Engineer: The target is an Fe-S oxidoreductase from Nitrospirota, possibly just one domain of it.

Target sequence: MPEYNIKQIVPPSWCFTCEVCCRFPEKESFLAPYFTSEEIALAGKIEGFKEKKKISAGCKITLYPYKEGYICPAFDPVISHCKIYDHRPVDCMLYPFAIMWNETDDKVILGVDKKCPFITSHIGDNILRKASDDIASIIESSPLLDIIISNKELIGPYQEDVVPLIKLAKLTDMIIPASRGTRL

Starting minibinder: LTVELFLGPGFDEWMEERRGIDEELYEELKKLHEEFMELSKKAKSPEMKERMAREQIEFIEDQLEAAEAAQ

Backbone model:
């Protein structure tokens, strides 16, 4: 398994007490975690992780009903924690950072998700700014850049709740071959 | 930095001694510690609180090490 050297920006104390992540209003949410083929093979060895929906090179995880919504099967709603926290897919390792298309779908950007309570409280902090620079560099370097090119589902659609931070120019150019440098 | 120092009254002095590394980082880490002390009240067991503290300590030490290396 590649090591991405992604450091968690949200202190775990927030995550152990958080009720936002891993819960979804719809069974077929585009926000459901994406697993690469290698990631799902590893996760499939962990009990409680049985159902998945294959798409292209990897899978979106099948969400299970829970209360009035849906949850990821890896999430334990009793303790508010991921059962596979130490082996999360890169999509979840990046959260609250998000790779998404800009509003006009002509640039790939790195943003940060305001749905995370830590982000709401810390958006202007120097720690967050430094982390976003580091994450952008990791995204645009091997091995993660190659993983994203092979798993374009890791680039999500524009989300209003995600604050744009950094244009991912190298990734944009590789995904949009006709990006002639003078586009916008 | 031990769990006992982190959770006790000695943390303020430990952190103050490190203000000179990066004053802006110092203020942000103090804010995170204050938030930790509030969040830790929700810990369901002493073992969970200790785990939360150990991981917060690692986070703080990593931030300080990175800032020191940048000098």
């Amino acid at each position: 398994m590649p090591e991405y050297n992604i450091k968690q920006i949200v202190p775990p104390s927030w995550c152990f007490t958080c009720e936002v992540c891993c819960r979804f209003p719809e069974k077929e949410s585009f926000l459901a975690p994406y697993f690469t083929s290698e990631e799902i093979a590893l996760a499939g060895k962990i009990e409680g992780f049985k159902e998945k929906k294959k798409i292209s090179a990897g899978c979106k995880i099948t969400l299970y009903p829970y209360k009035e919504g849906y949850i990821c099967p890896a999430f334990d709603p009793v303790i508010s924690h991921c059962k596979i926290y130490d082996h999360r897919p890169v999509d979840c390792m990046l959260y609250p950072f998000a790779i998404m298309w800009n509003e006009t779908d002509d640039k790939v950007i790195l943003g940060v998700d305001k749905k995370c309570p830590f982000i709401t409280s810390h958006i202007g902090d120097n720690i967050l700014r430094k982390a976003s620079d580091d994450i952008a560099s990791i995204i645009e370097s091997s091995p993660l850049l190659d993983i994203i090119i092979s798993n374009k589902e890791l680039i999500g659609p524009y989300q209003e709740d995600v604050v744009p931070l950094i244009k991912l120019a190298k990734l944009t150019d590789m995904i949009i071959p006709a990006s002639r440098g003078t586009r916008l | 930095l031990t769990v006992e120092l982190f959770l006790g009254p000695g943390f303020d002095e430990w952190m103050e001694e490190r203000r000179g590394i990066d004053e802006e980082l110092y203020e942000e880490l103090k804010k995170l510690h204050e938030e930790f002390m509030e969040l830790s009240k929700k810990a369901k067991s002493p073992e969970m609180k200790e785990r939360m503290a150990r991981e917060q300590i690692e986070f703080i030490e990593d931030q300080l090490e990175a800032a020191e290396a940048a000098q």

Analyst: Every structure and outcome here is computed, so stronger and weaker refer to predictions rather than measurements.

Engineer: What does p.Glu34Asp + p.Ala67Phe do to the binder?

Analyst: Predicted affinity rises, making this candidate the incumbent. Position 34, in helix 3, has no lasting target contact with either residue. In helix 4, Ala67 had none either, but Phe67 lies against the target's Asn126, Ile127 and Lys130. Covering that partly nonpolar patch is the likely benefit, though the swaps come together.

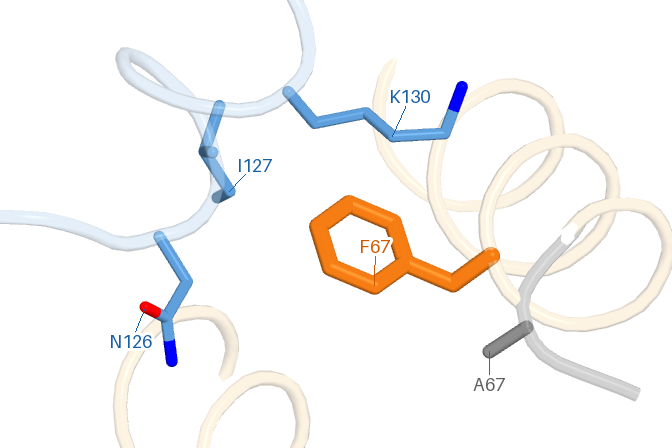
The binder's p.Ala67Phe by target Asn126, Ile127 and Lys130, with the old side chain gray, the new one orange and target residues blue. Each close-up shows one of several predicted models, with close polar atoms joined by dashes; the text follows the consensus of the predictions, so the two can differ.

Engineer: And adding p.Leu5Glu + p.Ala66Ser?

Analyst: The modelled interaction gets stronger, and both swaps carry forward. Position 5, in helix 1, stays clear of the target. Ala66, in helix 4, only grazed the target's Lys130, whereas serine hydrogen-bonds to it, which may explain the gain.

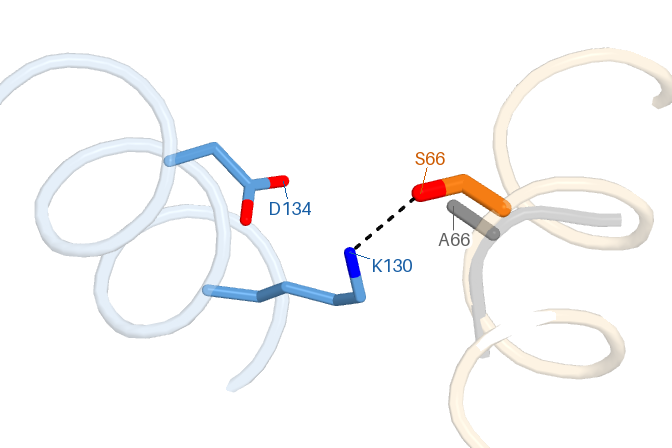
The swap p.Ala66Ser near target Lys130 and Asp134.

Engineer: What about p.Lys42Leu + p.Ser66Asn?

Analyst: Predicted affinity falls sharply, so the incumbent stays. Leucine at 42, in helix 3, touches the target's Thr17 as lysine did. Asn66 hydrogen-bonds to target Lys7 instead of Lys130, and the binder's Phe67 loses Asn126 and Ile127. The longer side chain may unsettle this end of helix 4.

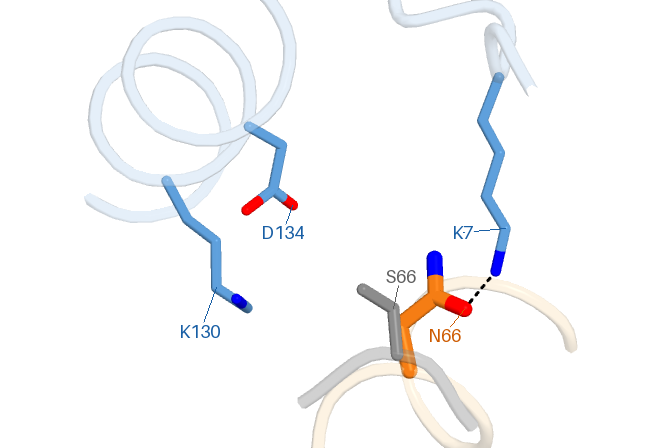
The swap p.Ser66Asn with target Lys7, Lys130 and Asp134.

Engineer: How does p.Leu39His + p.Phe67Ala fare?

Analyst: The modelled interaction gets weaker, and the candidate is dropped. Leu39, in helix 3, rested against the target's Ser13, Trp14 and Thr17; histidine hydrogen-bonds to the Ser13 backbone but gives up Thr17. Ala67 loses all the ring's contacts, and the binder's Ser66 lets go of Lys130. That fits a useful role for Phe67.

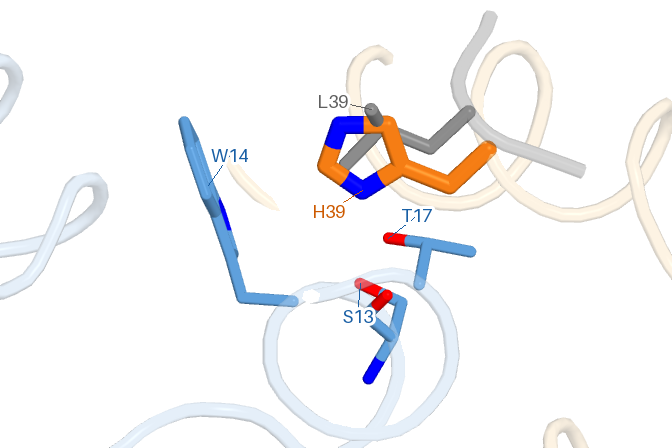
The swap p.Leu39His beside target Ser13, Trp14 and Thr17.

Engineer: Take p.Phe36Asp + p.Gln63Asn.

Analyst: Predicted affinity falls a long way. In helix 3, Asp36 trades phenylalanine's packing against target Ser13 for a hydrogen bond, while the binder's Gln56 loses its own bond to that serine. Position 63, in helix 4, is marginal with either residue. Putting a charge where a ring sat is plausibly costly.

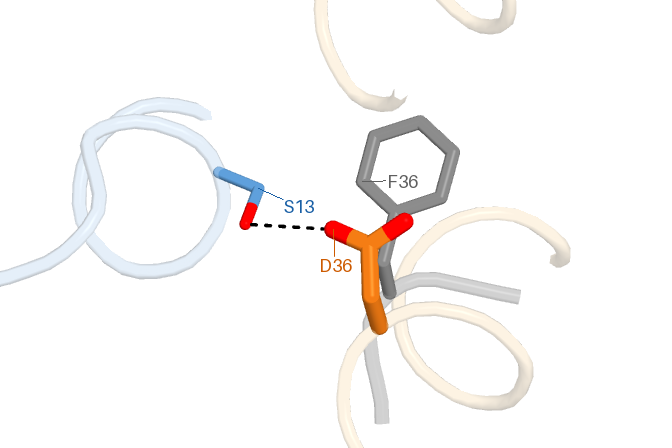
The swap p.Phe36Asp next to target Ser13.

Engineer: What happens with p.Phe59Glu + p.Phe67Thr?

Analyst: The modelled interaction gets much weaker. Phe59, in helix 4, lay along the target's Gln8, Ile9, Val10, Pro11 and Pro12. Glutamate abandons that largely nonpolar stretch for a salt bridge to target Lys7, and Thr67 merely brushes Lys130. The new charge pair apparently cannot make up for the missing rings.

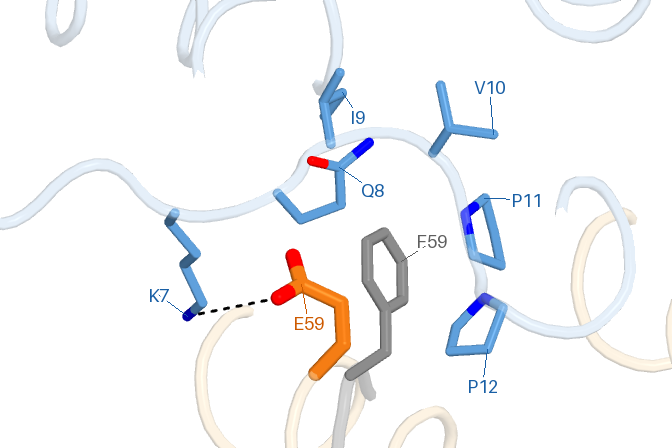
The swap p.Phe59Glu along target Lys7 through Pro12.

Engineer: And p.Glu35Tyr + p.Phe59Tyr?

Analyst: Predicted affinity falls steeply. The binder can't be placed reliably, so the new contacts are unknown. Glu35, in helix 3, hydrogen-bonded to the target's Trp14 and His122, and tyrosine may be too bulky there. A hydroxyl at 59 might also suit the nonpolar stretch poorly, but the two effects can't be separated.

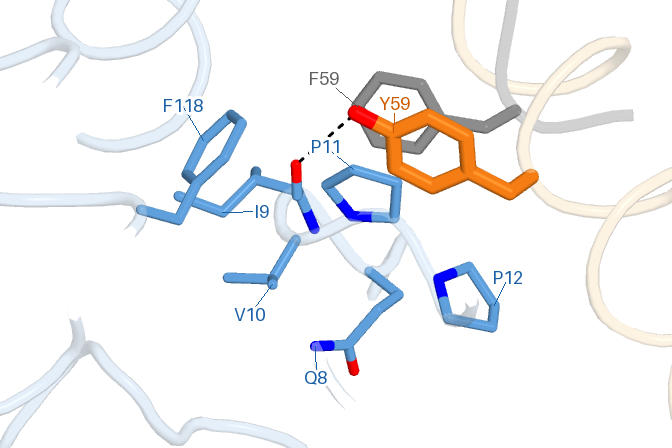
The swap p.Phe59Tyr with target Gln8 through Pro12 and Phe118.

Engineer: How about p.Glu24Val + p.Leu39Thr?

Analyst: This candidate's modelled interaction is far weaker. Glu24, in helix 3, leaned on the target's Asn126, which valine hardly reaches. Thr39 loses target Trp14 and only skims Ser13 and Thr17. Both replacements seem too short, and their branching near the backbone also tends to suit helices less well.

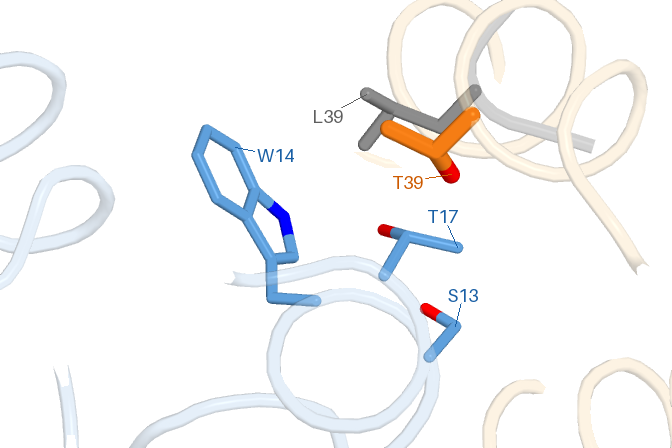
The swap p.Leu39Thr facing target Ser13, Trp14 and Thr17.

Engineer: What comes of p.Met52Phe + p.Phe59Ser?

Analyst: A large fall in predicted affinity. Phe52, in helix 4, keeps methionine's contacts with target Ser13 and Phe16 and adds Pro12. Ser59, however, makes no lasting contact. Uncovering the target's Gln8 to Pro12 stretch is the likelier cause, which leaves the merit of Phe52 open.

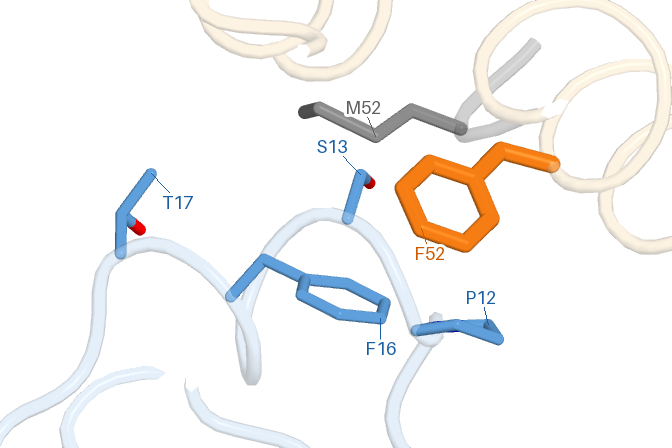
The swap p.Met52Phe among target Pro12, Ser13, Phe16 and Thr17.

Engineer: Consider p.Lys42Asp + p.Phe67Gln.

Analyst: The modelled interaction weakens greatly. Asp42 no longer reaches the target's Thr17, Gln67 holds nothing of the patch around target Ile127, and the binder's Ser66 loses its hydrogen bond. Both positions probably contributed through hydrocarbon surface that these polar replacements don't supply.

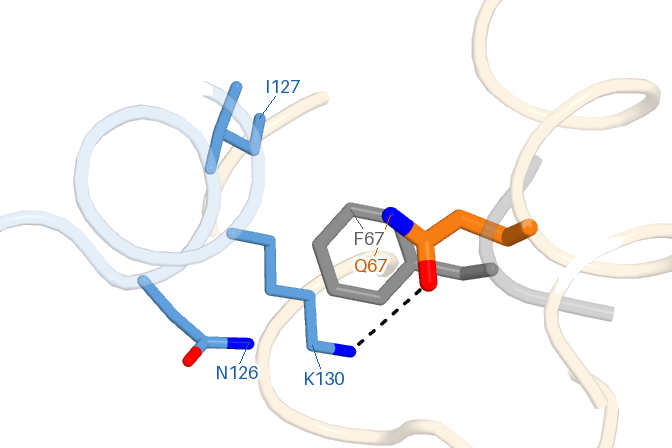
The swap p.Phe67Gln near target Asn126, Ile127 and Lys130.

Engineer: What of p.Leu32Thr + p.Phe67Asp?

Analyst: Predicted affinity falls heavily. Leu32, in helix 3, sat against the target's Pro11 and Phe118, while threonine just grazes His122. Asp67 forms a salt bridge with target Lys130, but the ring's packing and the bond from binder Ser66 are gone. Charge pairing again seems a poor exchange for nonpolar contact.

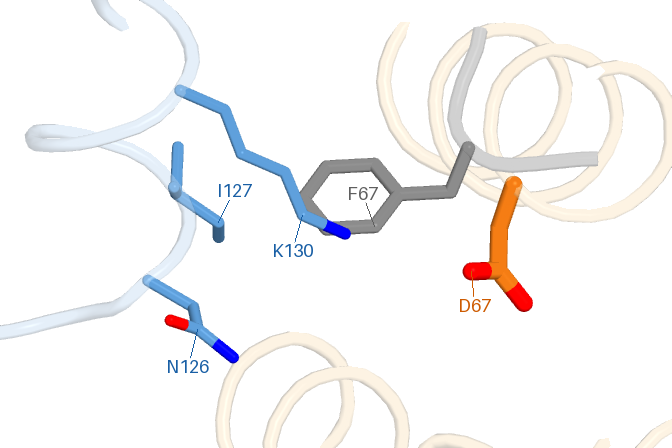
The swap p.Phe67Asp by target Asn126, Ile127 and Lys130.

Engineer: And p.Phe59Ile + p.Ala70Asp?

Analyst: The modelled interaction becomes much weaker. Of the target stretch under Phe59, isoleucine retains only Pro11, suggesting that hydrophobicity without the ring's breadth is insufficient. Near the end of helix 4, Asp70 makes a salt bridge to target Lys130, which alanine scarcely touched, but the binder's Ser66 loses its bond there.

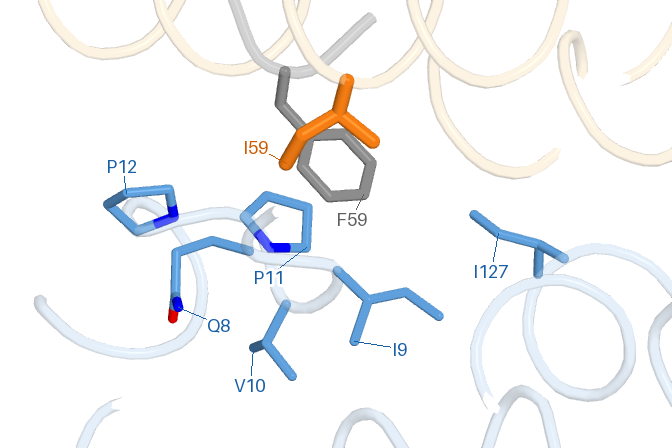
The swap p.Phe59Ile with target Gln8 through Pro12 and Ile127.

Engineer: What does p.Leu32Pro + p.Phe59Lys give?

Analyst: Predicted affinity falls drastically, with no dependable binding arrangement to inspect. Proline could distort helix 3 where leucine met the target's Pro11 and Phe118, and lysine brings a charge to a position that faced mostly nonpolar surface. Either might be enough.

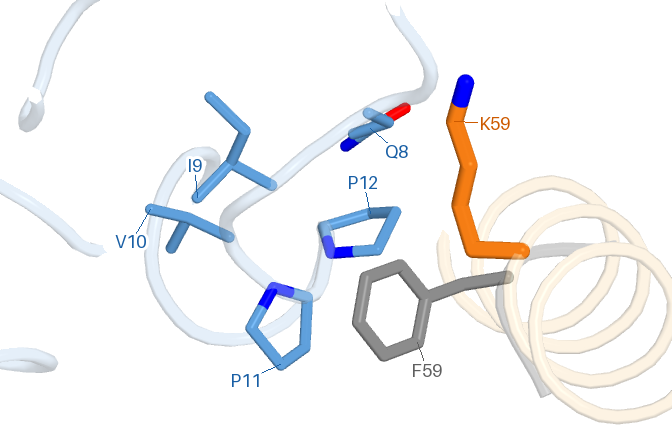
The swap p.Phe59Lys, overlaid on the incumbent's pose, by target Gln8 through Pro12.

Engineer: How does p.Glu35Ala + p.Phe59Ala turn out?

Analyst: Here the modelled interaction is far weaker, and the binder's placement is again uncertain. Alanine suits helices, but its methyl group can supply neither glutamate's hydrogen bonds to target Trp14 and His122 nor phenylalanine's broad surface. Lost contacts are therefore the plausible explanation.

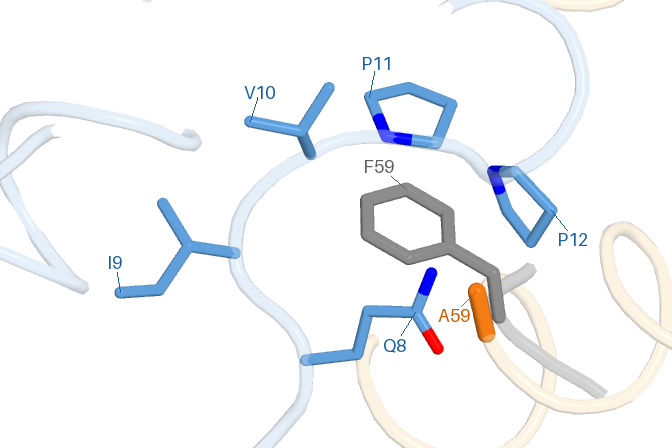
The swap p.Phe59Ala, overlaid on the incumbent's pose, by target Gln8 through Pro12.

Engineer: What about p.Lys31Glu + p.Leu64Phe?

Analyst: Predicted affinity rises, and this candidate becomes the incumbent. Glu31, in helix 3, touches the target's His122 as lysine did, and position 64, in helix 4, has no lasting target contact before or after. The binder's Leu29 now meets target Ile127, perhaps through a small shift, but the contacts don't reveal which swap helps.

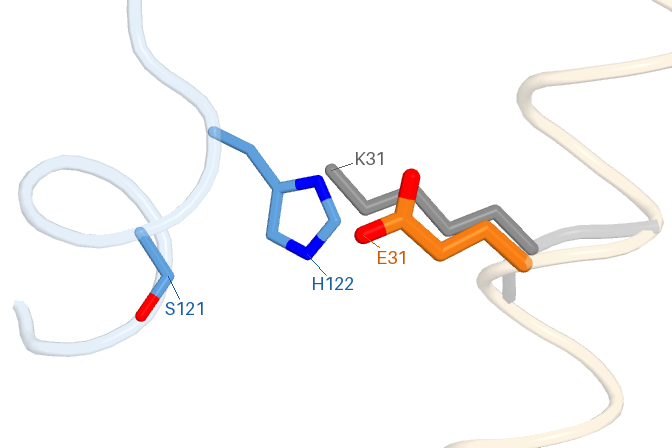
The swap p.Lys31Glu near target Ser121 and His122.

Engineer: And p.Glu55Gln + p.Phe67Tyr on top of that?

Analyst: The modelled interaction gets much weaker, so neither is kept. Gln55, in helix 4, preserves glutamate's contacts with target Pro12 and Phe16. Tyr67 still touches target Lys130 and hydrogen-bonds to the Asn126 backbone, but leaves Ile127. The hydroxyl may draw the ring off its nonpolar partner, though the lost charge at 55 could also matter.

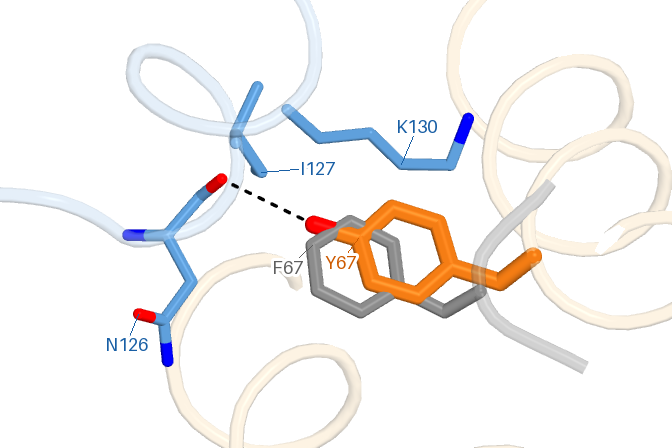
The swap p.Phe67Tyr beside target Asn126, Ile127 and Lys130.

Engineer: Which design comes out best?

Analyst: The one carrying p.Leu5Glu + p.Lys31Glu + p.Glu34Asp + p.Leu64Phe + p.Ala66Ser + p.Ala67Phe. Its predicted affinity is far above the start's, and its interface is modelled with confidence.

Its sequence: LTVEEFLGPGFDEWMEERRGIDEELYEELKELHDEFMELSKKAKSPEMKERMAREQIEFIEDQFESFEAAQ

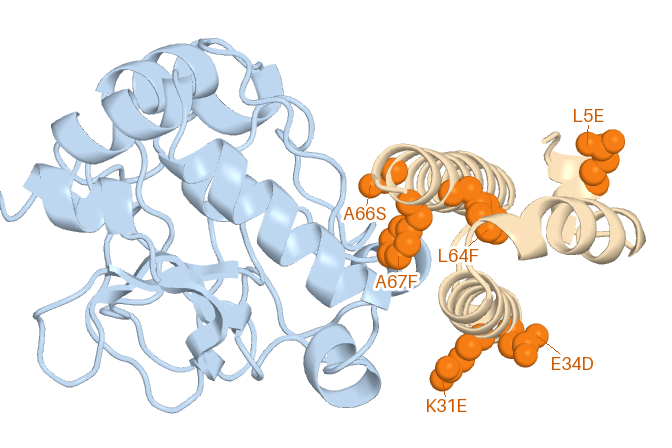
The whole final complex, with the target pale blue, the binder pale orange and side chains that differ from the start as orange spheres.

Engineer: So what does this target want from a binder?

Analyst: The predictions favor broad nonpolar contact from helices 3 and 4. That means phenylalanine at binder position 59, along target Gln8 to Pro12, and at 67, over Asn126, Ile127 and Lys130. They also favor the binder's Leu32 against Pro11 and Phe118, Leu39 against Ser13, Trp14 and Thr17, and Phe36 against Ser13.

The preferred polar contacts are specific: binder Glu35 bonds to Trp14 and His122, Gln56 to Ser13, and a small serine at 66 to Lys130. Because the swaps come in pairs, each individual preference remains an inference.

The predictions argue against shortening the contact leucines, putting proline in helix 3, or replacing either ring at 59 and 67, even with tyrosine. They also discourage trading nonpolar packing for a salt bridge to the target's Lys7 or Lys130.